User: The target is an ABM domain-containing protein from Gammaproteobacteria.

Target sequence: MGKITLSGFIDVPEHELNQVKKALVTHIELTQREVGCLVFEVTQCNTRPTRFDVYEEFVDKAAFEAHQQRVKVSDWGRVTVNVKRSYQIVEKV

Starting nanobody, numbered sequentially along its chain: QLQLVESGGGLVQAGGSMRLSCAASRNFPFGYMGWHRQAPGKQRELVAKILLGEIDYADSVKGRFTISRDNTKNTVYLQMNSLKVEDTAVYYCAAMPQGLFKFYWGQGTQVTVSS

Folding the sequences together gives this model.
């Protein structure tokens, strides 16, 4: 029943930066329209342009899992195959 | 904060034309600007966007709608030709300044196409 939070960052290969930034715009648009998405924030690091800080909240585990399934088959998923992710996922009861 | 103000909506007969404008409160020449629309009882959908000089349209409006951008006026336009009743919706301007990755939305402007 609890809200899911995801926080952390991604590291994008320098030569893929433009491609990833373009895909990110669409990814944010689609994620923010998902039922149960409460927060979806991505911020490019000012001093490390290849790093993006990520913060997400979903109303429950079902909403978060639906998001993950959509991402798996999305253009974002394909474009980001070489992106390194460092996330912490917490369920609040 | 970024503010977006749409204008140009109203009532038009099917087959007619209409031009929407969206003025942004500051300049961001390389960021996202686009138009979305929401018909009653339906989800908001993308109509057209400009990102990094590339323009994309929804299939349902290709060949009829044209998006353009005037960076000297911080304004994006949507020229809508050959309008159909199914184009009736509230049209929202959307923007994402370069480097921020946060969408800002206007208040919307109503477009009504009568038969």
């Amino acid at each position: 029943m609890g809200k899911i939070t995801l926080s952390g960052f991604i590291d994008v290969p320098e030569h893929e930066l433009n491609q990833v930034k373009k895909a990110l715009v669409t990814h944010i648009e689609l994620t923010q329209r998902e039922v149960g998405c409460l927060v979806f924030e991505v911020t490019q690091c000012n001093t490390r342009p290849t790093r993006f800080d990520v913060y997400e909240e979903f109303v429950d585990k079902a909403a978060f899992e639906a998001h993950q399934q959509r991402v798996k088959v999305s253009d974002w998923g394909r474009v980001t195959v070489n992106v390194k992710r460092s996330y912490q996922i917490v369920e609040k009861v | 904060q970024l503010q977006l103000v749409e204008s140009g909506g109203g009532l038009v007969q099917a087959g007619g034309s209409m031009r929407l404008s969206c003025a942004a409160s500051r300049n961001f020449p390389f960021g996202y600007m686009g138009w979305h629309r929401q018909a009653p009882g339906k989800q908001r959908e993308l109509v057209a966007k400009i990102l990094l000089g590339e323009i994309d349209y929804a299939d349902s409006v290709k060949g009829r709608f044209t998006i353009s951008r005037d960076n000297t006026k911080n304004t994006v336009y949507l020229q809508m030709n050959s309008l159909k009743v199914e184009d009736t919706a509230v049209y929202y301007c959307a923007a994402m300044p370069q480097g921020l990755f946060k969408f800002y939305w206007g208040q919307g402007t109503q477009v009504t196409v009568s038969s």

Model: All structures and binding changes here are computed predictions, not measurements.

User: In the first trial, would the nanobody's Pro97Gly variant bind less well than the starting design?

Model: No, it is predicted to bind better, and it becomes the running best. Neither residue at this CDR3 position keeps a contact with the target, but backbone hydrogen bonds appear nearby, from binder Gly99 to target Gln44 and from binder Phe101 to target Val42. Replacing rigid proline with flexible glycine may let the loop align with that target strand.

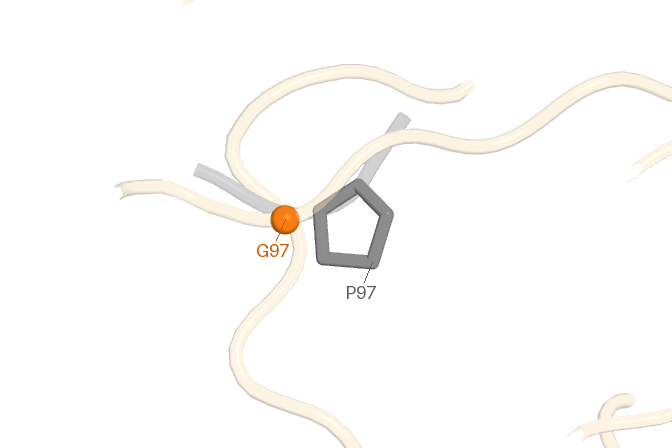
Pro97Gly, with no target residue near enough to draw; close-ups show old side chains in gray, new ones in orange and target residues in blue. In every panel, a dashed line is a polar contact in that particular model; the discussion ignores those that don't recur across predictions.

User: Explain what Leu52Phe does to binding.

Model: It leaves predicted binding about unchanged, so Leu52 stays. In CDR2, leucine rests against target Lys22, while phenylalanine also reaches Lys21. The extra contact with a flexible lysine apparently adds little.

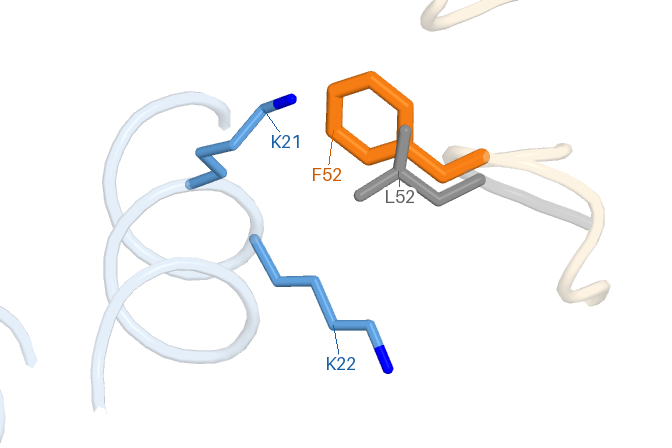
Leu52Phe beside target Lys21 and Lys22.

User: Characterise the effect of Glu54Trp with Leu100Trp.

Model: Very unfavourable: predicted binding suffers greatly, and neither edit is kept. Beforehand, CDR2's Glu54 forms a salt bridge with target Lys22, and CDR3's Leu100 grazes target Val42 and Thr43. The variant cannot be placed reliably on the target, so lost charge and added bulk are only possible causes.

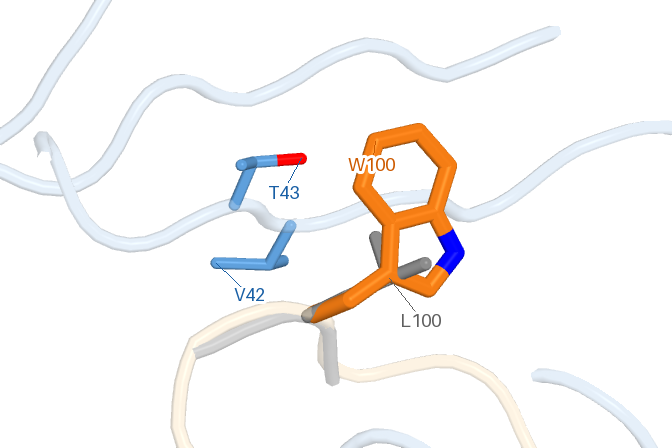
Leu100Trp with target Val42 and Thr43.

User: Would the Met96Ile and Gln98Trp variant bind less well than the running best?

Model: Yes, far less well in the prediction, so both CDR3 edits are dropped. Met96 lies against Val25 and Ile28 on the target helix, while Gln98 brushes target Lys21 and Gln44. The variant has no dependable modelled position. Branched isoleucine may fit worse than pliable methionine, or tryptophan may crowd the loop.

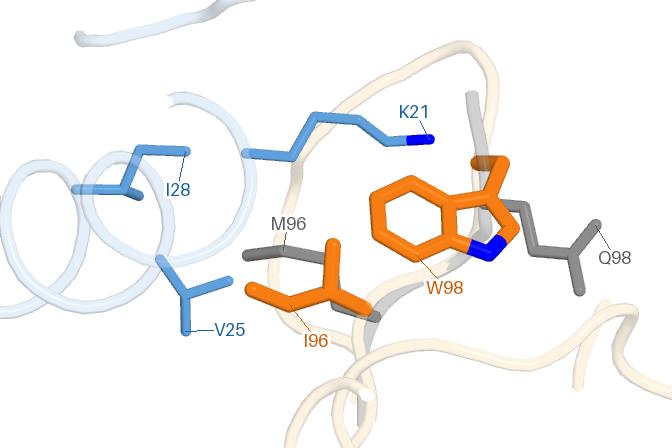
Met96Ile and Gln98Trp with target Lys21, Val25 and Ile28.

User: Explain what Leu51Ile and Phe101Pro do together.

Model: They severely impair predicted binding and are discarded. CDR2's Leu51 meets target Lys22 and Val25. CDR3's Phe101 nestles among target Lys21, Leu24, Ile28, Val42 and Phe52, and its backbone hydrogen-bonds to Val42. How the variant sits is uncertain. Proline lacks both the aromatic ring and a backbone NH, making it a plausible cause, though this trial cannot separate the edits.

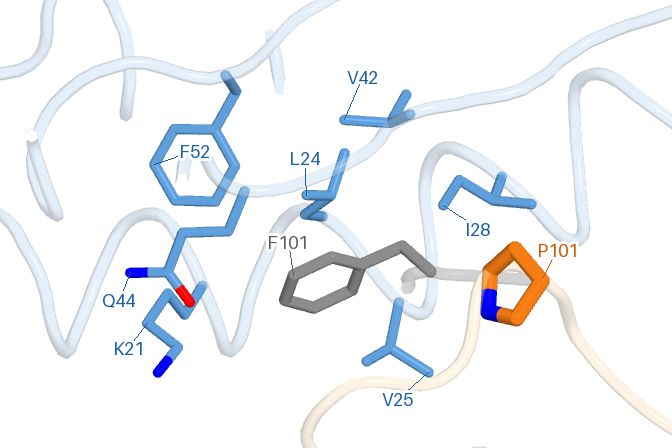
Phe101Pro, overlaid on the earlier design's pose, with target Lys21, Leu24, Val25, Ile28, Val42, Gln44 and Phe52.

User: Characterise the effect of Gly99Asn.

Model: Neutral: predicted binding is essentially unaltered, and Gly99 stays. This CDR3 position keeps its backbone hydrogen bond to target Gln44, which needs no particular side chain. Asparagine also leans against Gln44, without evident benefit.

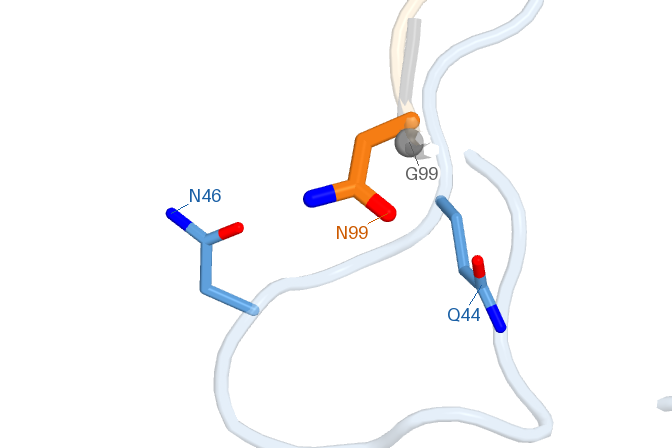
Gly99Asn near target Gln44 and Asn46.

User: Would the Leu100Ser variant bind less well than the running best?

Model: No, it is expected to bind about as well, and the running best stands. Leucine only skims target Val42 and Thr43, and serine skims Val42, so the hydrophobic side chain seems to contribute little.

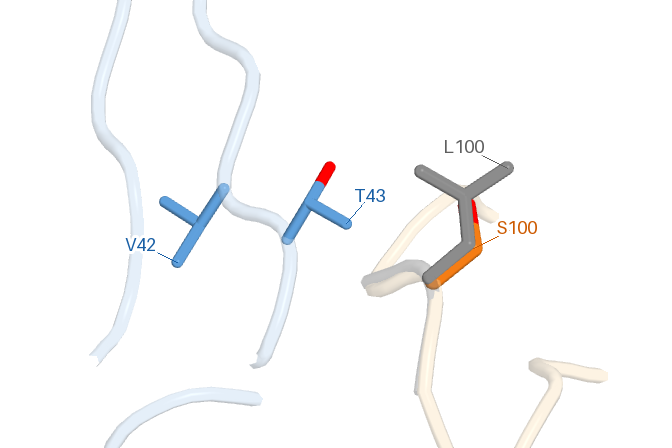
Leu100Ser beside target Val42 and Thr43.

User: Explain what Gly99Ala with Leu100Asn does.

Model: The pair enhances predicted binding and joins the running best. Ala99 retains the backbone bond to target Gln44, and Asn100 touches target Val42 and Thr43 as lightly as leucine does. These contacts do not explain the gain, and neither edit can take the credit alone.

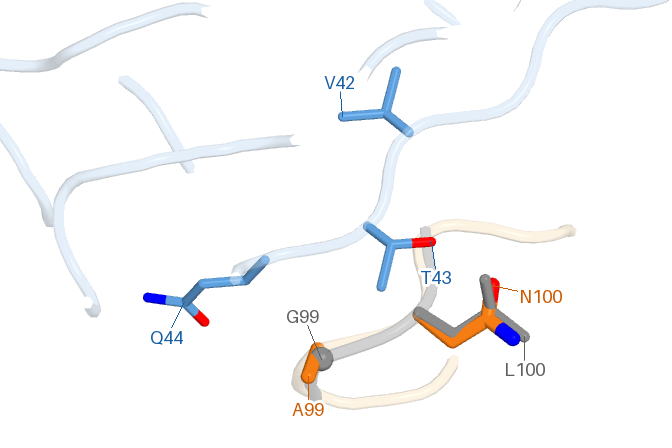
Gly99Ala and Leu100Asn with target Val42, Thr43 and Gln44.

User: Characterise the effect of Pro29Gly with Glu54Ser.

Model: Unfavourable: predicted binding suffers, so neither is kept. Position 29 in CDR1 makes no lasting target contact either way. At binder position 54, the salt bridge to target Lys22 becomes a hydrogen bond. Losing the charge attraction may be the cost, though a looser CDR1 could also matter.

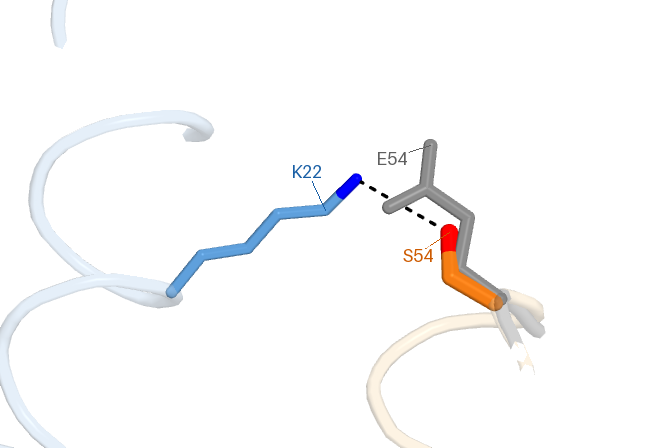
Glu54Ser beside target Lys22.

User: Would the Leu52Ser and Asn100Trp variant bind less well than the running best?

Model: Yes, it is predicted to bind far less well and is set aside. Ser52 loses leucine's contact with target Lys22. Trp100 presses on target Thr43, which asparagine only grazes, and binder Phe101 loses contact with target Val25. Both variants with Trp100 fare badly, hinting that bulk here disturbs CDR3, but each carries another edit.

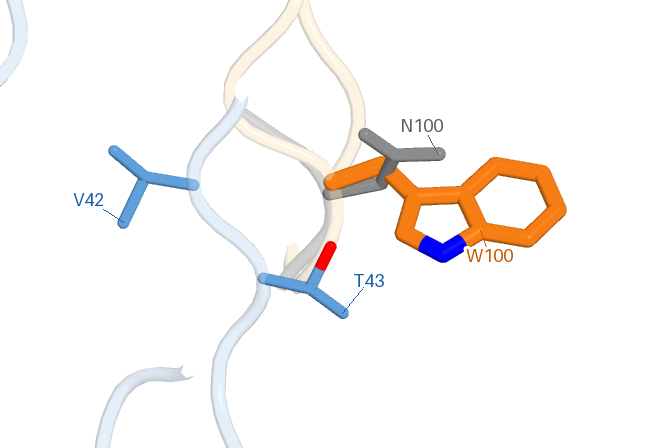
Asn100Trp with target Val42 and Thr43.

User: Explain what Gly31Glu and Gln98Phe do together.

Model: They greatly enhance predicted binding, and both are carried forward. Position 31 in CDR1 has no persistent target contact before or after. Where Gln98 brushes target Lys21 and Gln44, Phe98 settles against Lys21 and Val25, plausibly because its ring suits valine and the hydrocarbon stem of lysine.

Binder His36 and Trp105 also gain contact with target Glu29, and binder Met96 with target Ile28. Meanwhile, the backbone bonds to target Gln44 and Val42 disappear, as does binder Phe101's contact with Val25. Better packing along the helix seems to outweigh those losses, although neither edit is tested alone.

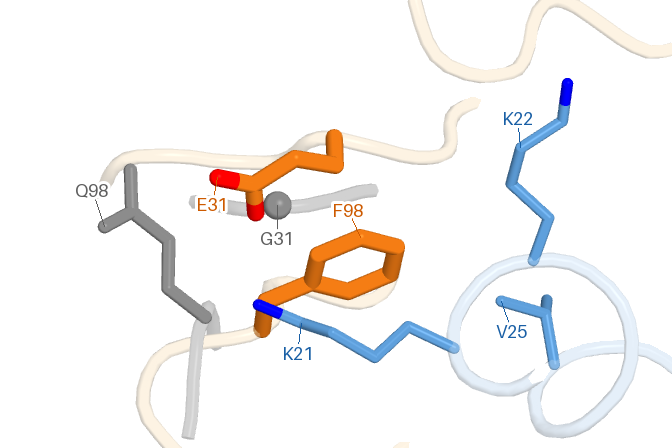
Gln98Phe and Gly31Glu with target Lys21, Lys22 and Val25.

User: Characterise the effect of Phe103His.

Model: Strongly unfavourable: predicted binding falls sharply, so Phe103 stays. This CDR3 phenylalanine covers target Val25, Ile28 and Glu29, whereas histidine reaches only Ile28 and Glu29. A smaller, more polar ring probably suits this largely hydrophobic patch poorly.

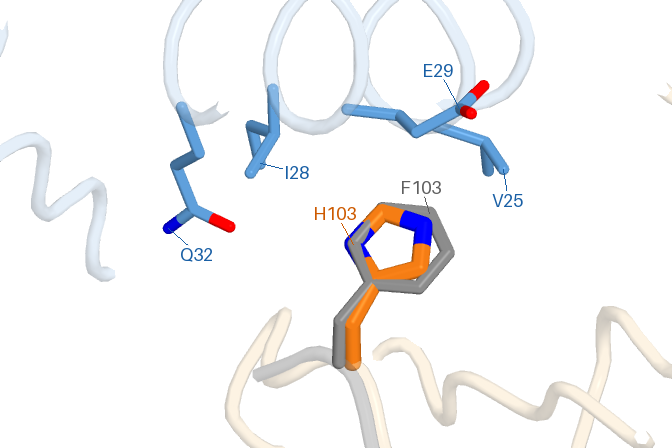
Phe103His with target Val25, Ile28, Glu29 and Gln32.

User: Would the Phe98Arg and Phe103Tyr variant bind less well than the running best?

Model: Yes, modelled binding is much weaker, and both edits are dropped. Arg98 gives up the ring's packing against target Lys21 and Val25 and merely grazes Gln44. Tyr103 still meets target Ile28 and Glu29, but trades packing against Val25 for a hydrogen bond to its backbone.

Binder Glu31 gains a salt bridge to target Lys21, while binder Ala99 regains its backbone bond to target Gln44 and Phe101 its contact with Val42. These mostly polar gains apparently cannot replace hydrophobic cover over Val25.

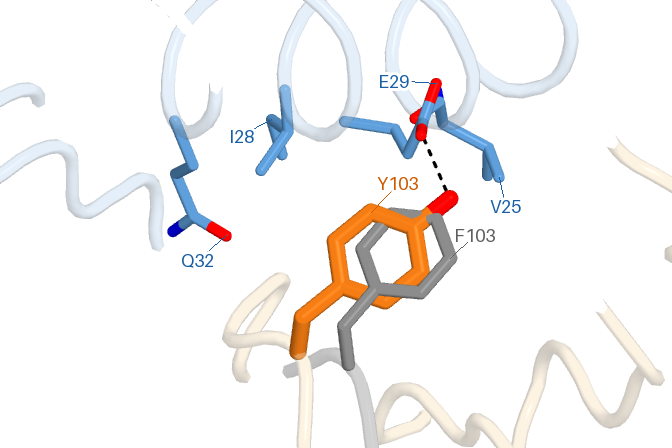
Phe103Tyr with target Val25, Ile28, Glu29 and Gln32.

User: Explain what Phe101Asp does to binding.

Model: It greatly impairs predicted binding and is not kept. Phenylalanine sits among target Lys21, Leu24, Ile28 and Phe52, but aspartate holds no stable contact, probably because burying a charge there is costly. Binder Phe98 picks up contacts with target Leu24 and Gln44, while binder His36, Arg44 and Met96 lose theirs with target Glu29, Arg33 and Val25, respectively. The ring may therefore anchor the wider interface.

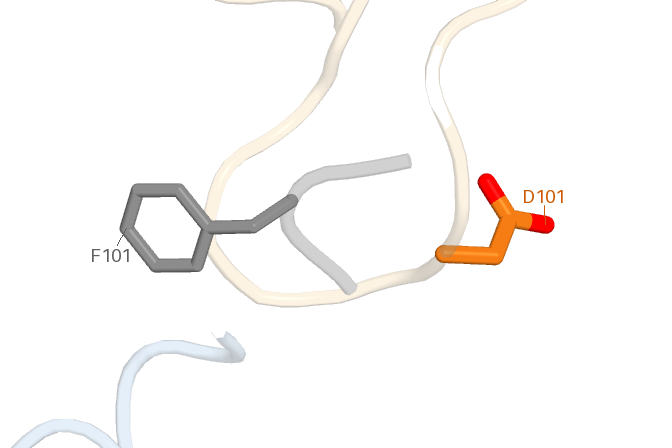
Phe101Asp, with the old binder overlaid on the new pose and no target residue near enough to draw.

User: Characterise the effect of Gly97Arg with Phe98Gln.

Model: Very unfavourable: computed binding suffers heavily, and the running best stands. Arg97, like glycine, finds no steady partner on the target. Gln98 only skims target Lys21, Lys22 and Val25, in place of the ring's packing. In the binder framework, Arg44 loses its hydrogen bond to target Arg33, and Trp105 its contact with target Glu29. This fits an important role for Phe98, but arginine may also distort the loop.

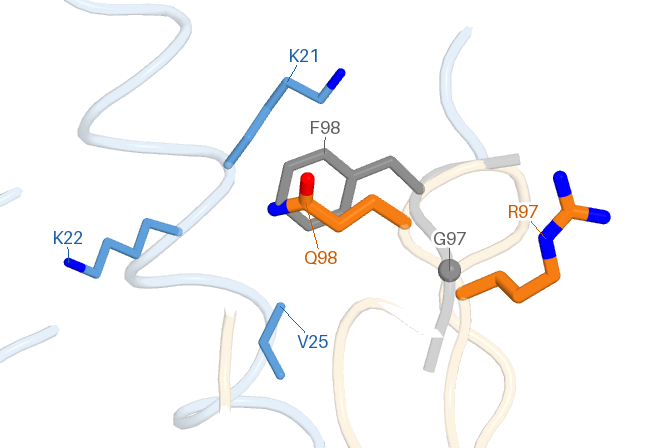
Phe98Gln and Gly97Arg with target Lys21, Lys22 and Val25.

User: Would the Tyr32Trp variant bind less well than the running best?

Model: Yes, far less well by prediction, so Tyr32 stays in CDR1. Either ring touches target Val25, but with tryptophan, binder Leu51 and Phe103 lose Val25 and binder Trp105 loses target Glu29. Binder Phe101 gains Val25, and binder His36 and Lys49 form hydrogen bonds to target Glu29 and Thr26, respectively. The larger ring seems to displace its neighbours at a cost these gains do not repay.

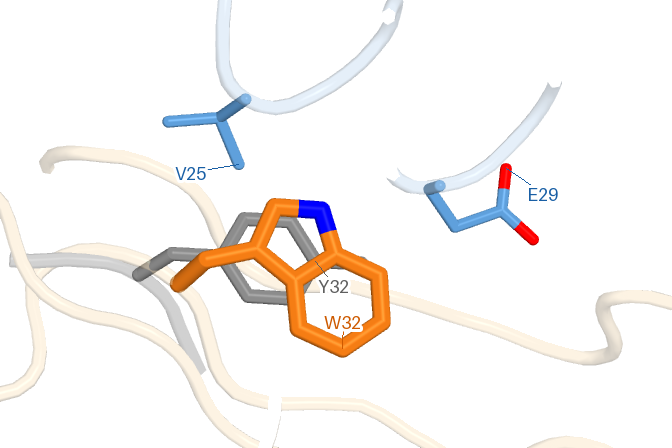
Tyr32Trp near target Val25 and Glu29.

User: Explain what Leu51Glu does to binding.

Model: It sharply impairs predicted binding, so Leu51 stays. Leucine fits against target Lys22 and Val25, while glutamate hardly reaches either. Despite the nearby lysine, no salt bridge appears, suggesting that this position needs hydrophobic packing more than an opposite charge.

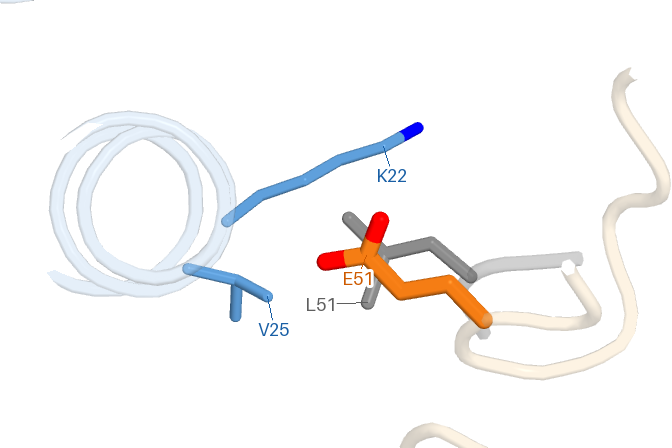
Leu51Glu beside target Lys22 and Val25.

User: Which design is best overall, and what does this target want from a binder?

Model: The best carries Gly31Glu, Pro97Gly, Gln98Phe, Gly99Ala and Leu100Asn. It is predicted to bind far better than the start, with a confidently modelled interface.

Its sequence: QLQLVESGGGLVQAGGSMRLSCAASRNFPFEYMGWHRQAPGKQRELVAKILLGEIDYADSVKGRFTISRDNTKNTVYLQMNSLKVEDTAVYYCAAMGFANFKFYWGQGTQVTVSS

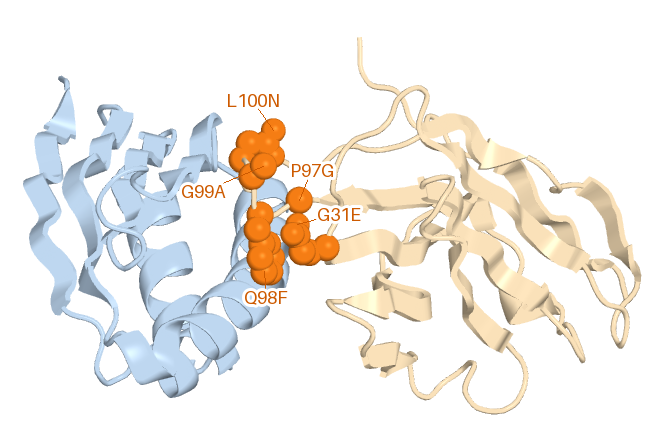
The final complex, with the target in pale blue, the binder in pale orange and side chains that differ from the start as orange spheres.

The predictions favour hydrophobic cover over the target helix around Val25 and Ile28. Single edits support the binder's Leu51, Phe101 and Phe103, and tyrosine over tryptophan at position 32. Paired edits suggest, less firmly, keeping Met96 and Phe98 against the helix, with Leu52 and a negatively charged Glu54 beside target Lys22. Framework His36 and Trp105 extend the modelled interface to target Glu29, and Arg44 to target Arg33.

Within CDR3, the predictions favour glycine over proline at 97, and alanine at 99 together with asparagine at 100. They disfavour negative charge at binder positions 51 and 101, a more polar ring at 103, extra bulk at 32 and possibly tryptophan at 100. Above all, they favour preserving hydrophobic packing on the helix over trading it for new hydrogen bonds or salt bridges.